Mutating a minibinder against a polyubiquitin-like protein

The target was a polyubiquitin-like protein from Hevea brasiliensis.

Target sequence: MESVEVMLSVTRTKDKLTIDFFMPSSATILHVKEKIEKILKYKVESQALFCNGKTLEDDHSLEFYKFGNFARLDLDELPPQKKFCILVKSPNKETLMKVKATTTVSYLKDKIEKKWGVYKDRLILAHNHEAMDNNLPLSRYNVHTHPVIEVVIQDEPR

Starting binder: MSRADEDLYRFFRLLINAAEQDPDWRDQIDFAARLLEMLRERGAMPDEEYEEYAARLERLRRQ

Here is the predicted structure of the unmutated complex.
Amino acid sequence: MESVEVMLSVTRTKDKLTIDFFMPSSATILHVKEKIEKILKYKVESQALFCNGKTLEDDHSLEFYKFGNFARLDLDELPPQKKFCILVKSPNKETLMKVKATTTVSYLKDKIEKKWGVYKDRLILAHNHEAMDNNLPLSRYNVHTHPVIEVVIQDEPR
Amino acid sequence: MSRADEDLYRFFRLLINAAEQDPDWRDQIDFAARLLEMLRERGAMPDEEYEEYAARLERLRRQ
């Protein structure tokens, strides 16, 4: 299978400035952010990209998001952030992961799925006994103050 | 010991072991040191274990 060109239309949310450019579908979101850095001078770590309200994660390709040959993205500038370490645990498994405050719960589930071999839709993540919403970043749950995330593995998707 | 203290203790032990075995985790040594101090302040780290772990962290910093 061959990579296709994807036209990205990126709108900066604060002033609606829009830039358009092509990337191959095999390009990662990190590659997209590097291109934006060259155009708009935002450091990669200061960028948050969204499509239809969903945060796009650096390690995933445009192909992963199934954009086809065109995608409309929103860009926010973030305050500087540093990766931090968390413990992810279930009753019989535990692992360390490095995350950012802006990492979404959905993306963390993707990482857990790859690491533990458990389908994403069977995972419920909780912090301090509060179930976490897929579309929210870890910062909404103040994970940095107690960096332990509990995982419940469901027998069936809800 | 509280459940939160047990979780943090286990976290610390996993982290220092990872930093000793995997260079990719060495950027977390300062965080591990802060976690060790927090555990001691909460009374969740016996003095003898504290001294052993502190020495291990010091050796990691010299690498």

All structures and effects described here were computed by a prediction model, and no binding was measured.

The first step combined A4I, F11Y and D27N. In the binder's first helix, Ala4 grazed target His146, and Phe11 lay against a largely nonpolar patch of Cys85, Ile86, Leu87, Leu96 and Pro147. In its second helix, Asp27 paired with target Lys98. The variant was predicted to bind much more weakly and was dropped. It could not be placed reliably on the target, so no contacts explained the loss.

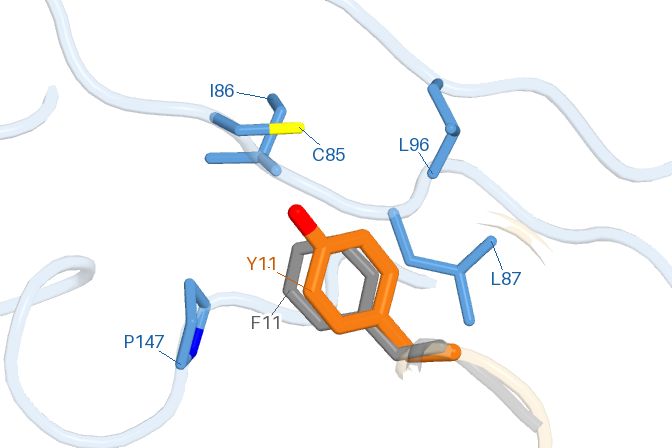
F11Y laid onto the starting pose near Cys85, Leu87 and Pro147, with the old side chain gray, the new one orange and target residues blue. In every panel, a dashed line is a polar contact in that particular model; a bond that most other predictions lack is treated as absent in the text.

The next step took F11Y with L15M and F31M. Beside Phe11, Leu15 brushed target Cys85 and Leu96, and Phe31 rested on Cys85. Predicted affinity decreased sharply, and the starting design remained the parent. Tyr11 kept its neighbors and hydrogen-bonded to the Cys85 backbone. Met15 touched Cys85, but Met31 and Gln28 lost hold of it. That lost packing, or crowding by the added hydroxyl, may have outweighed the new bond.

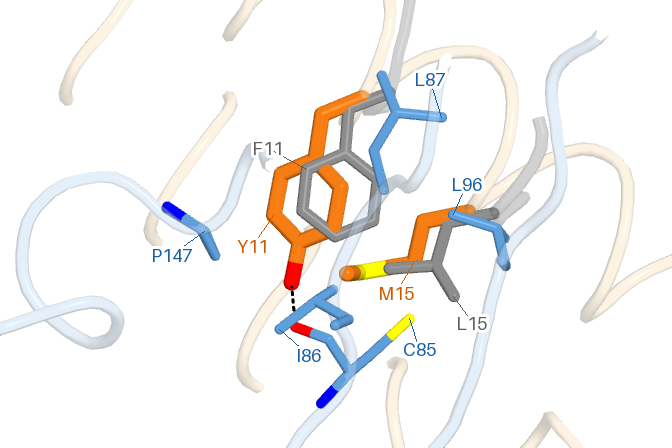
F11Y and L15M near target Cys85, Leu87 and Leu96.

D7E and L14A followed. Asp7 formed a salt bridge with target Lys89 and lay against Val148, near Glu150, while Leu14 covered Glu94 and Leu96. The modelled interaction got much weaker, and both were discarded. Glu7 kept the bridge and added a hydrogen bond to His146, but Ala14 reached only Leu96. The longer acid may have fitted poorly, or alanine may have left the strand too exposed.

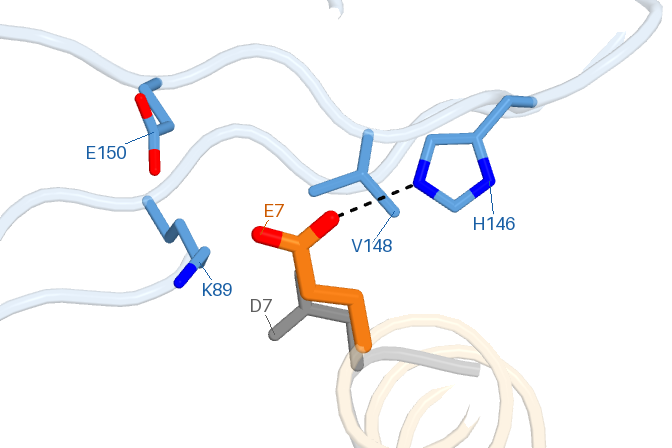
D7E among target Lys89, His146, Val148 and Glu150.

Then came R3E and L57I. Arg3 paired with target Glu150 but also sat near the positive Lys89; Leu57, in the third helix, was off the interface. Predicted affinity was essentially unchanged, so the parent stayed. Glu3 merely skimmed Lys89, and giving up an attraction together with a repulsion may have evened out.

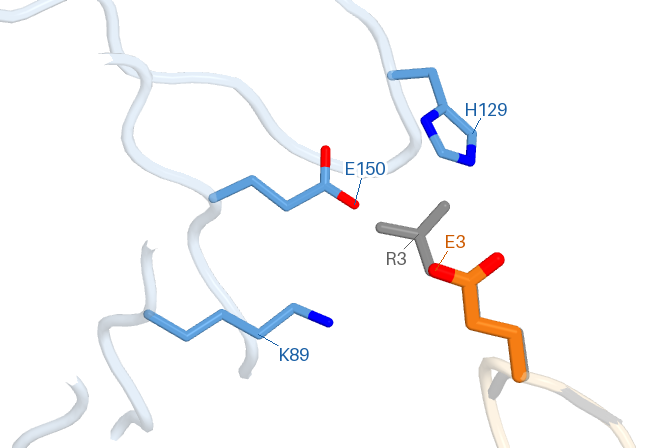
R3E near target Lys89 and Glu150.

L14N and Q28Y altered the leucine over target Glu94 and Leu96 and a second-helix glutamine resting on Cys85. The pair was predicted to be tolerated, without a gain, and was not kept. Asn14 hydrogen-bonded to Glu94 and touched Leu87 and Leu96. Tyr28 lay across Cys85 and Lys98, while Asp27 lost its salt bridge. Position 14 could evidently take a polar residue of about leucine's size.

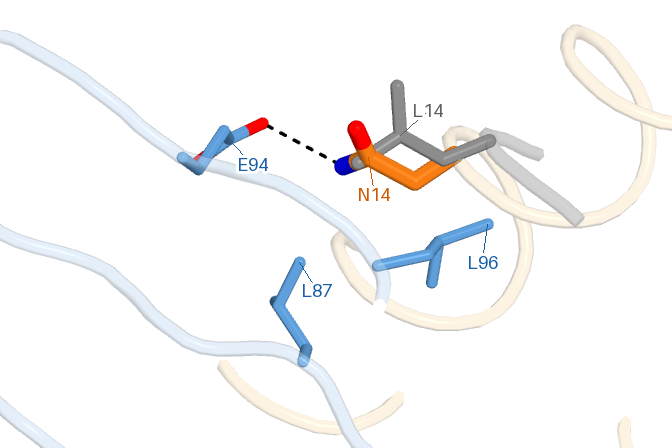
L14N beside target Leu87, Glu94 and Leu96.

A4R and E41R replaced the alanine that grazed target His146 and a glutamate outside the interface. This design was predicted to bind more tightly and became the parent. Arg4 lay against His146, probably because its long side chain spanned a gap that alanine could not. Arg41 made no lasting contact, although an effect through charge or helix stability remained possible.

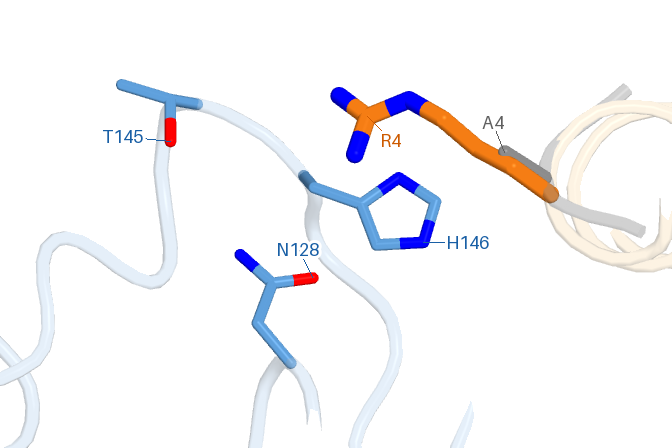
A4R near target Asn128, Thr145 and His146.

The following step introduced F11L, F31Q and R42Q. Phe11 occupied the nonpolar patch, Phe31 now only skirted target Cys85 and Pro147, and Arg42 was clear of the target. Predicted affinity increased, and all three were carried forward. Leu11 touched Ile86, Leu87 and Pro147, Gln31 hydrogen-bonded to the Cys85 backbone, and Gln42 made no contact. Leu15 settled on Cys85 and Gln28 bonded to the Lys83 backbone, though Leu14 lost its packing. A smaller residue at 11 may have let the second helix approach the strand's backbone.

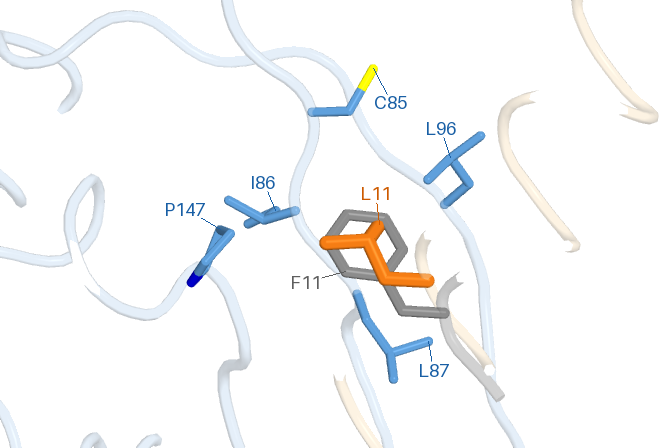
F11L against target Ile86, Leu87 and Pro147.

D7N, L8N and Q31M were tried next. Asp7 held target Lys89, Leu8 leaned on His146, and Gln31 bonded to Cys85. The combination was predicted to be severely damaging and was set aside. Asn7 made only a neutral hydrogen bond to Lys89, and Asn8 left His146. Met31 touched Cys85 and Pro147, but its side chain could not bond to the backbone. Any of these losses could have mattered.

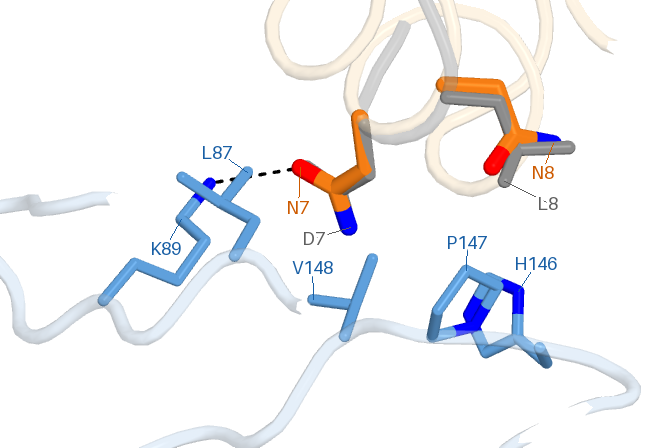
D7N and L8N near target Lys89, His146 and Val148.

W25I came with Q31K. Trp25 spread across target Cys85, Leu96, Met97 and Lys98, while Gln31 held the Cys85 backbone. The modelled interaction got weaker, and the parent was retained. Ile25 reached only Cys85 and Leu96, and Lys31 bonded to the Lys83 backbone instead. Both the broad indole ring and the original hydrogen bond were plausibly missed.

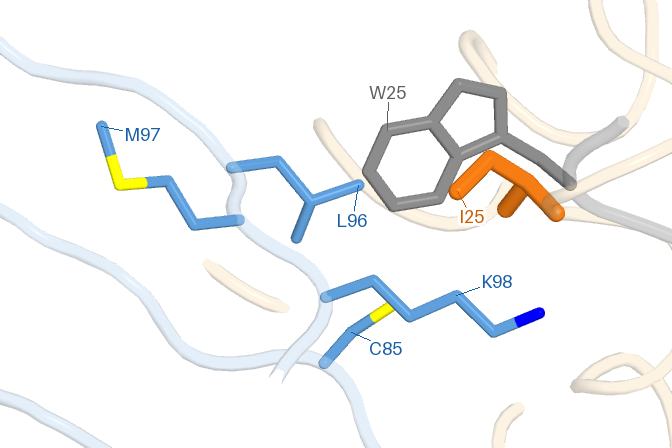
W25I beside target Cys85, Leu96, Met97 and Lys98.

L11W and W25A changed the leucine on target Ile86, Leu87 and Pro147 along with that same tryptophan. Binding was predicted to be far weaker, and neither was adopted. No dependable pose emerged, so crowding at 11 and an emptied site at 25 were only conjectures.

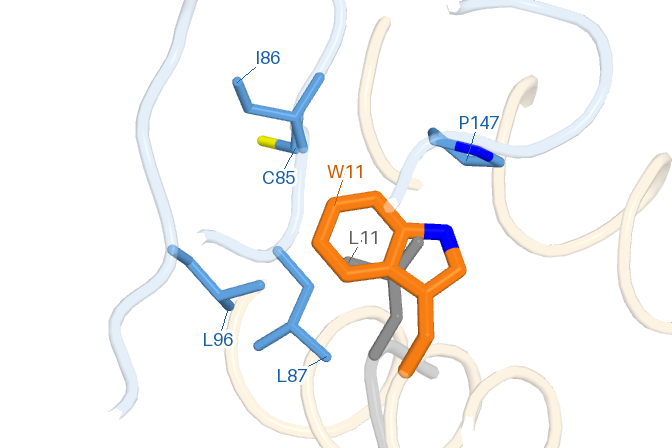
L11W near target Cys85, Leu87 and Pro147.

R3E was then paired with L11M. Arg3 still sat between target Lys89 and Glu150, and Leu11 on the nonpolar patch. Predicted affinity held about level, leaving the parent in place. Glu3 now formed a salt bridge with Lys89, and Met11 added Cys85 to leucine's contacts, while Gln28 slipped off it. Flexible methionine seemed a workable substitute for leucine.

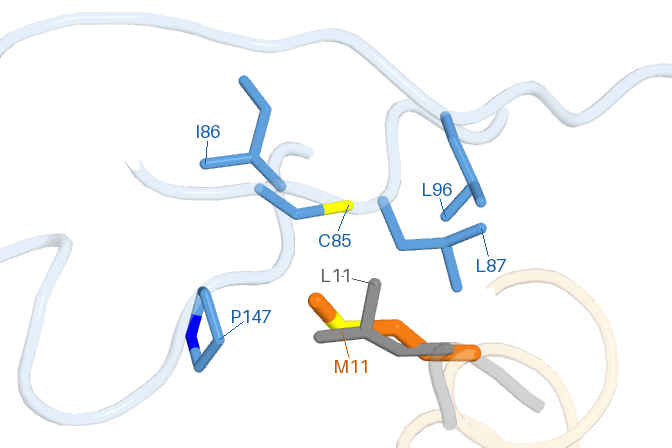
L11M against target Cys85, Ile86, Leu87 and Pro147.

In another step, A18Q and Q28M replaced an alanine just reaching target Leu96 and the glutamine that bonded to the Lys83 backbone and touched Cys85 and Lys98. They were predicted to be advantageous, giving a new parent. Gln18 and Leu14 both rested on Leu96, and Met28 lay along Lys83, Phe84 and Cys85, though Leu11 lost Ile86. The added packing probably more than repaid the lost hydrogen bond.

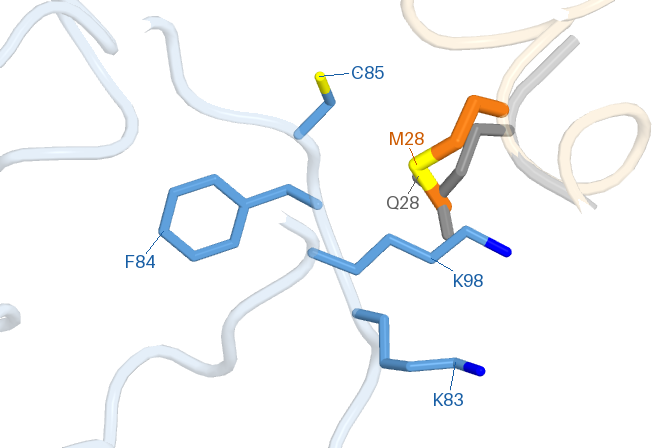
Q28M near target Lys83, Phe84, Cys85 and Lys98.

A19M, M28V and R34F followed. Ala19 was off the interface, Met28 ran along target Lys83 to Cys85, and Arg34 sat near the like-charged Lys82. The modelled interaction hardly changed, and the parent stood. Val28 kept only Phe84, and neither Met19 nor Phe34 engaged the target. Relief of the repulsion may have offset the reduced packing.

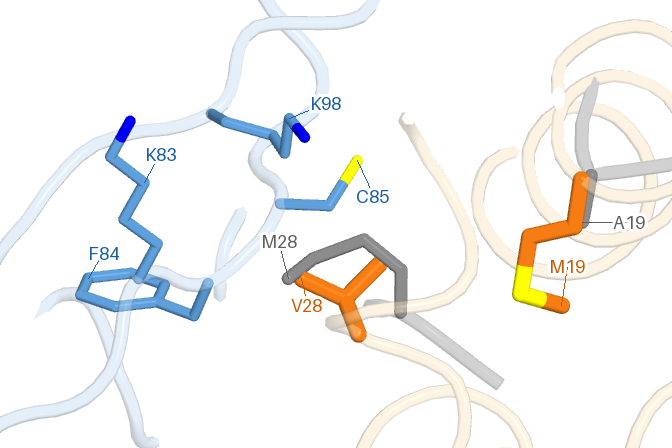
M28V and A19M, with target Lys83, Phe84 and Cys85.

D7Y, L11I and Q18W altered the binder's contacts with target Lys89, with Leu87 and Pro147, and with Leu96, respectively. Predicted affinity decreased steeply, and the variant was abandoned. Ile11 and Trp18 kept the same partners, but Tyr7 lay against Lys89 and Val148 without a salt bridge, and Leu8 shifted from His146 to Pro147. Since glutamate had also fared badly at 7, the site may need both aspartate's charge and its short reach.

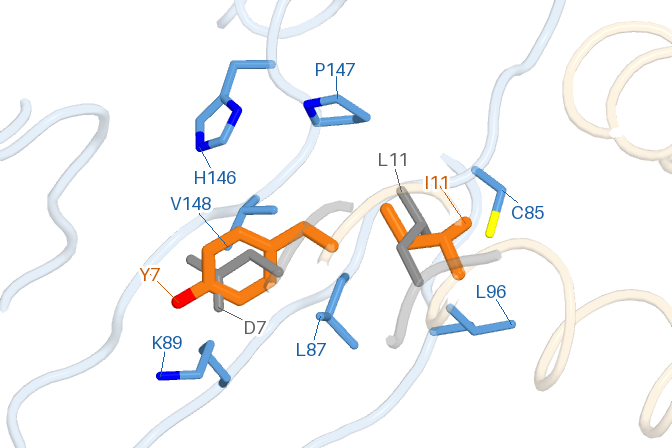
D7Y and L11I near target Leu87, Lys89, Pro147 and Val148.

L14W and Q31I replaced the leucine on target Leu96 and the glutamine that touched Phe84 and bonded to Cys85. This variant was predicted to bind much more weakly and was not kept. Trp14 hydrogen-bonded to Glu94 and covered Thr95 and Leu96, but Ile31 touched only Phe84, and Trp25 and Met28 also came off Cys85. The second helix had apparently lost its hold there.

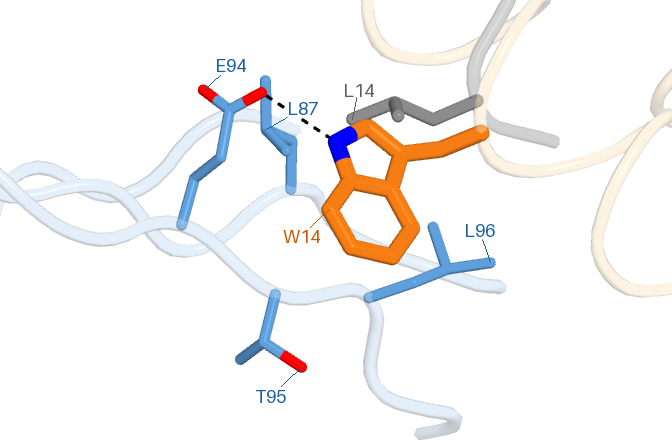
L14W over target Glu94, Thr95 and Leu96.

L11W was also tried with L14I, at the leucines touching target Leu87 and Pro147, and Leu96, respectively. The modelled interaction got far weaker, so the parent stayed. Trp11 bonded to the Cys85 backbone and touched much of the patch, while Ile14 reached Glu94 and Leu96. These fuller contacts did not explain the loss, though tryptophan, like tyrosine, may have been too large for position 11.

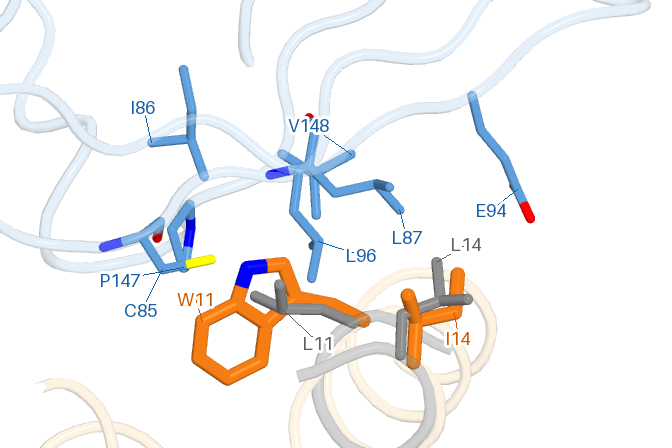
L11W and L14I near target Cys85, Leu87, Glu94 and Leu96.

The best design was therefore the parent made by A18Q and Q28M, which also carried A4R, F11L, F31Q, E41R and R42Q. It was confidently placed on the target and predicted to bind much more tightly than the start.

Final binder: MSRRDEDLYRLFRLLINQAEQDPDWRDMIDQAARLLEMLRRQGAMPDEEYEEYAARLERLRRQ

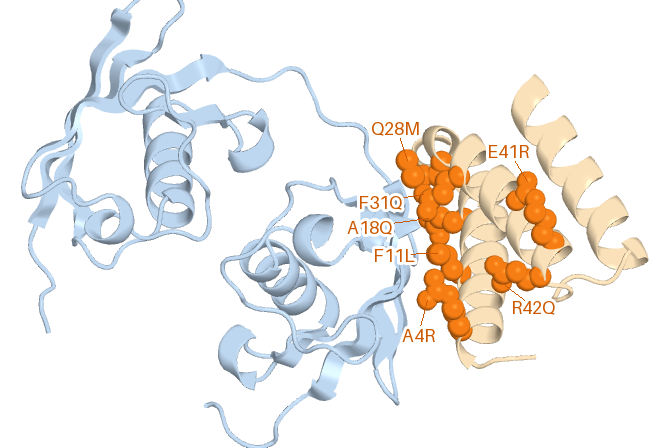
The final complex, with the target pale blue, the binder pale orange and mutated side chains as orange spheres.

Because mutations always came in groups, the preferences of single positions remained inferences. In the binder's first helix, the predictions favored leucine or methionine at 11, over target Leu87 and Pro147, and aspartate at 7, paired with Lys89. They also favored Arg4 and Leu8 on His146, Arg10 paired with Glu94, and medium-sized side chains at 14, 15 and 18 around Leu96. In the second helix, they favored tryptophan at 25 across Cys85 and Leu96 to Lys98, Asp27 near Lys98, and glutamine at 31 to bond to the Cys85 backbone. Methionine suited position 28, although it and position 3 were fairly permissive. The predictions argued against tyrosine or tryptophan at 11, replacing Asp7, shrinking Trp25, alanine or tryptophan at 14, and giving up the hydrogen bond from Gln31.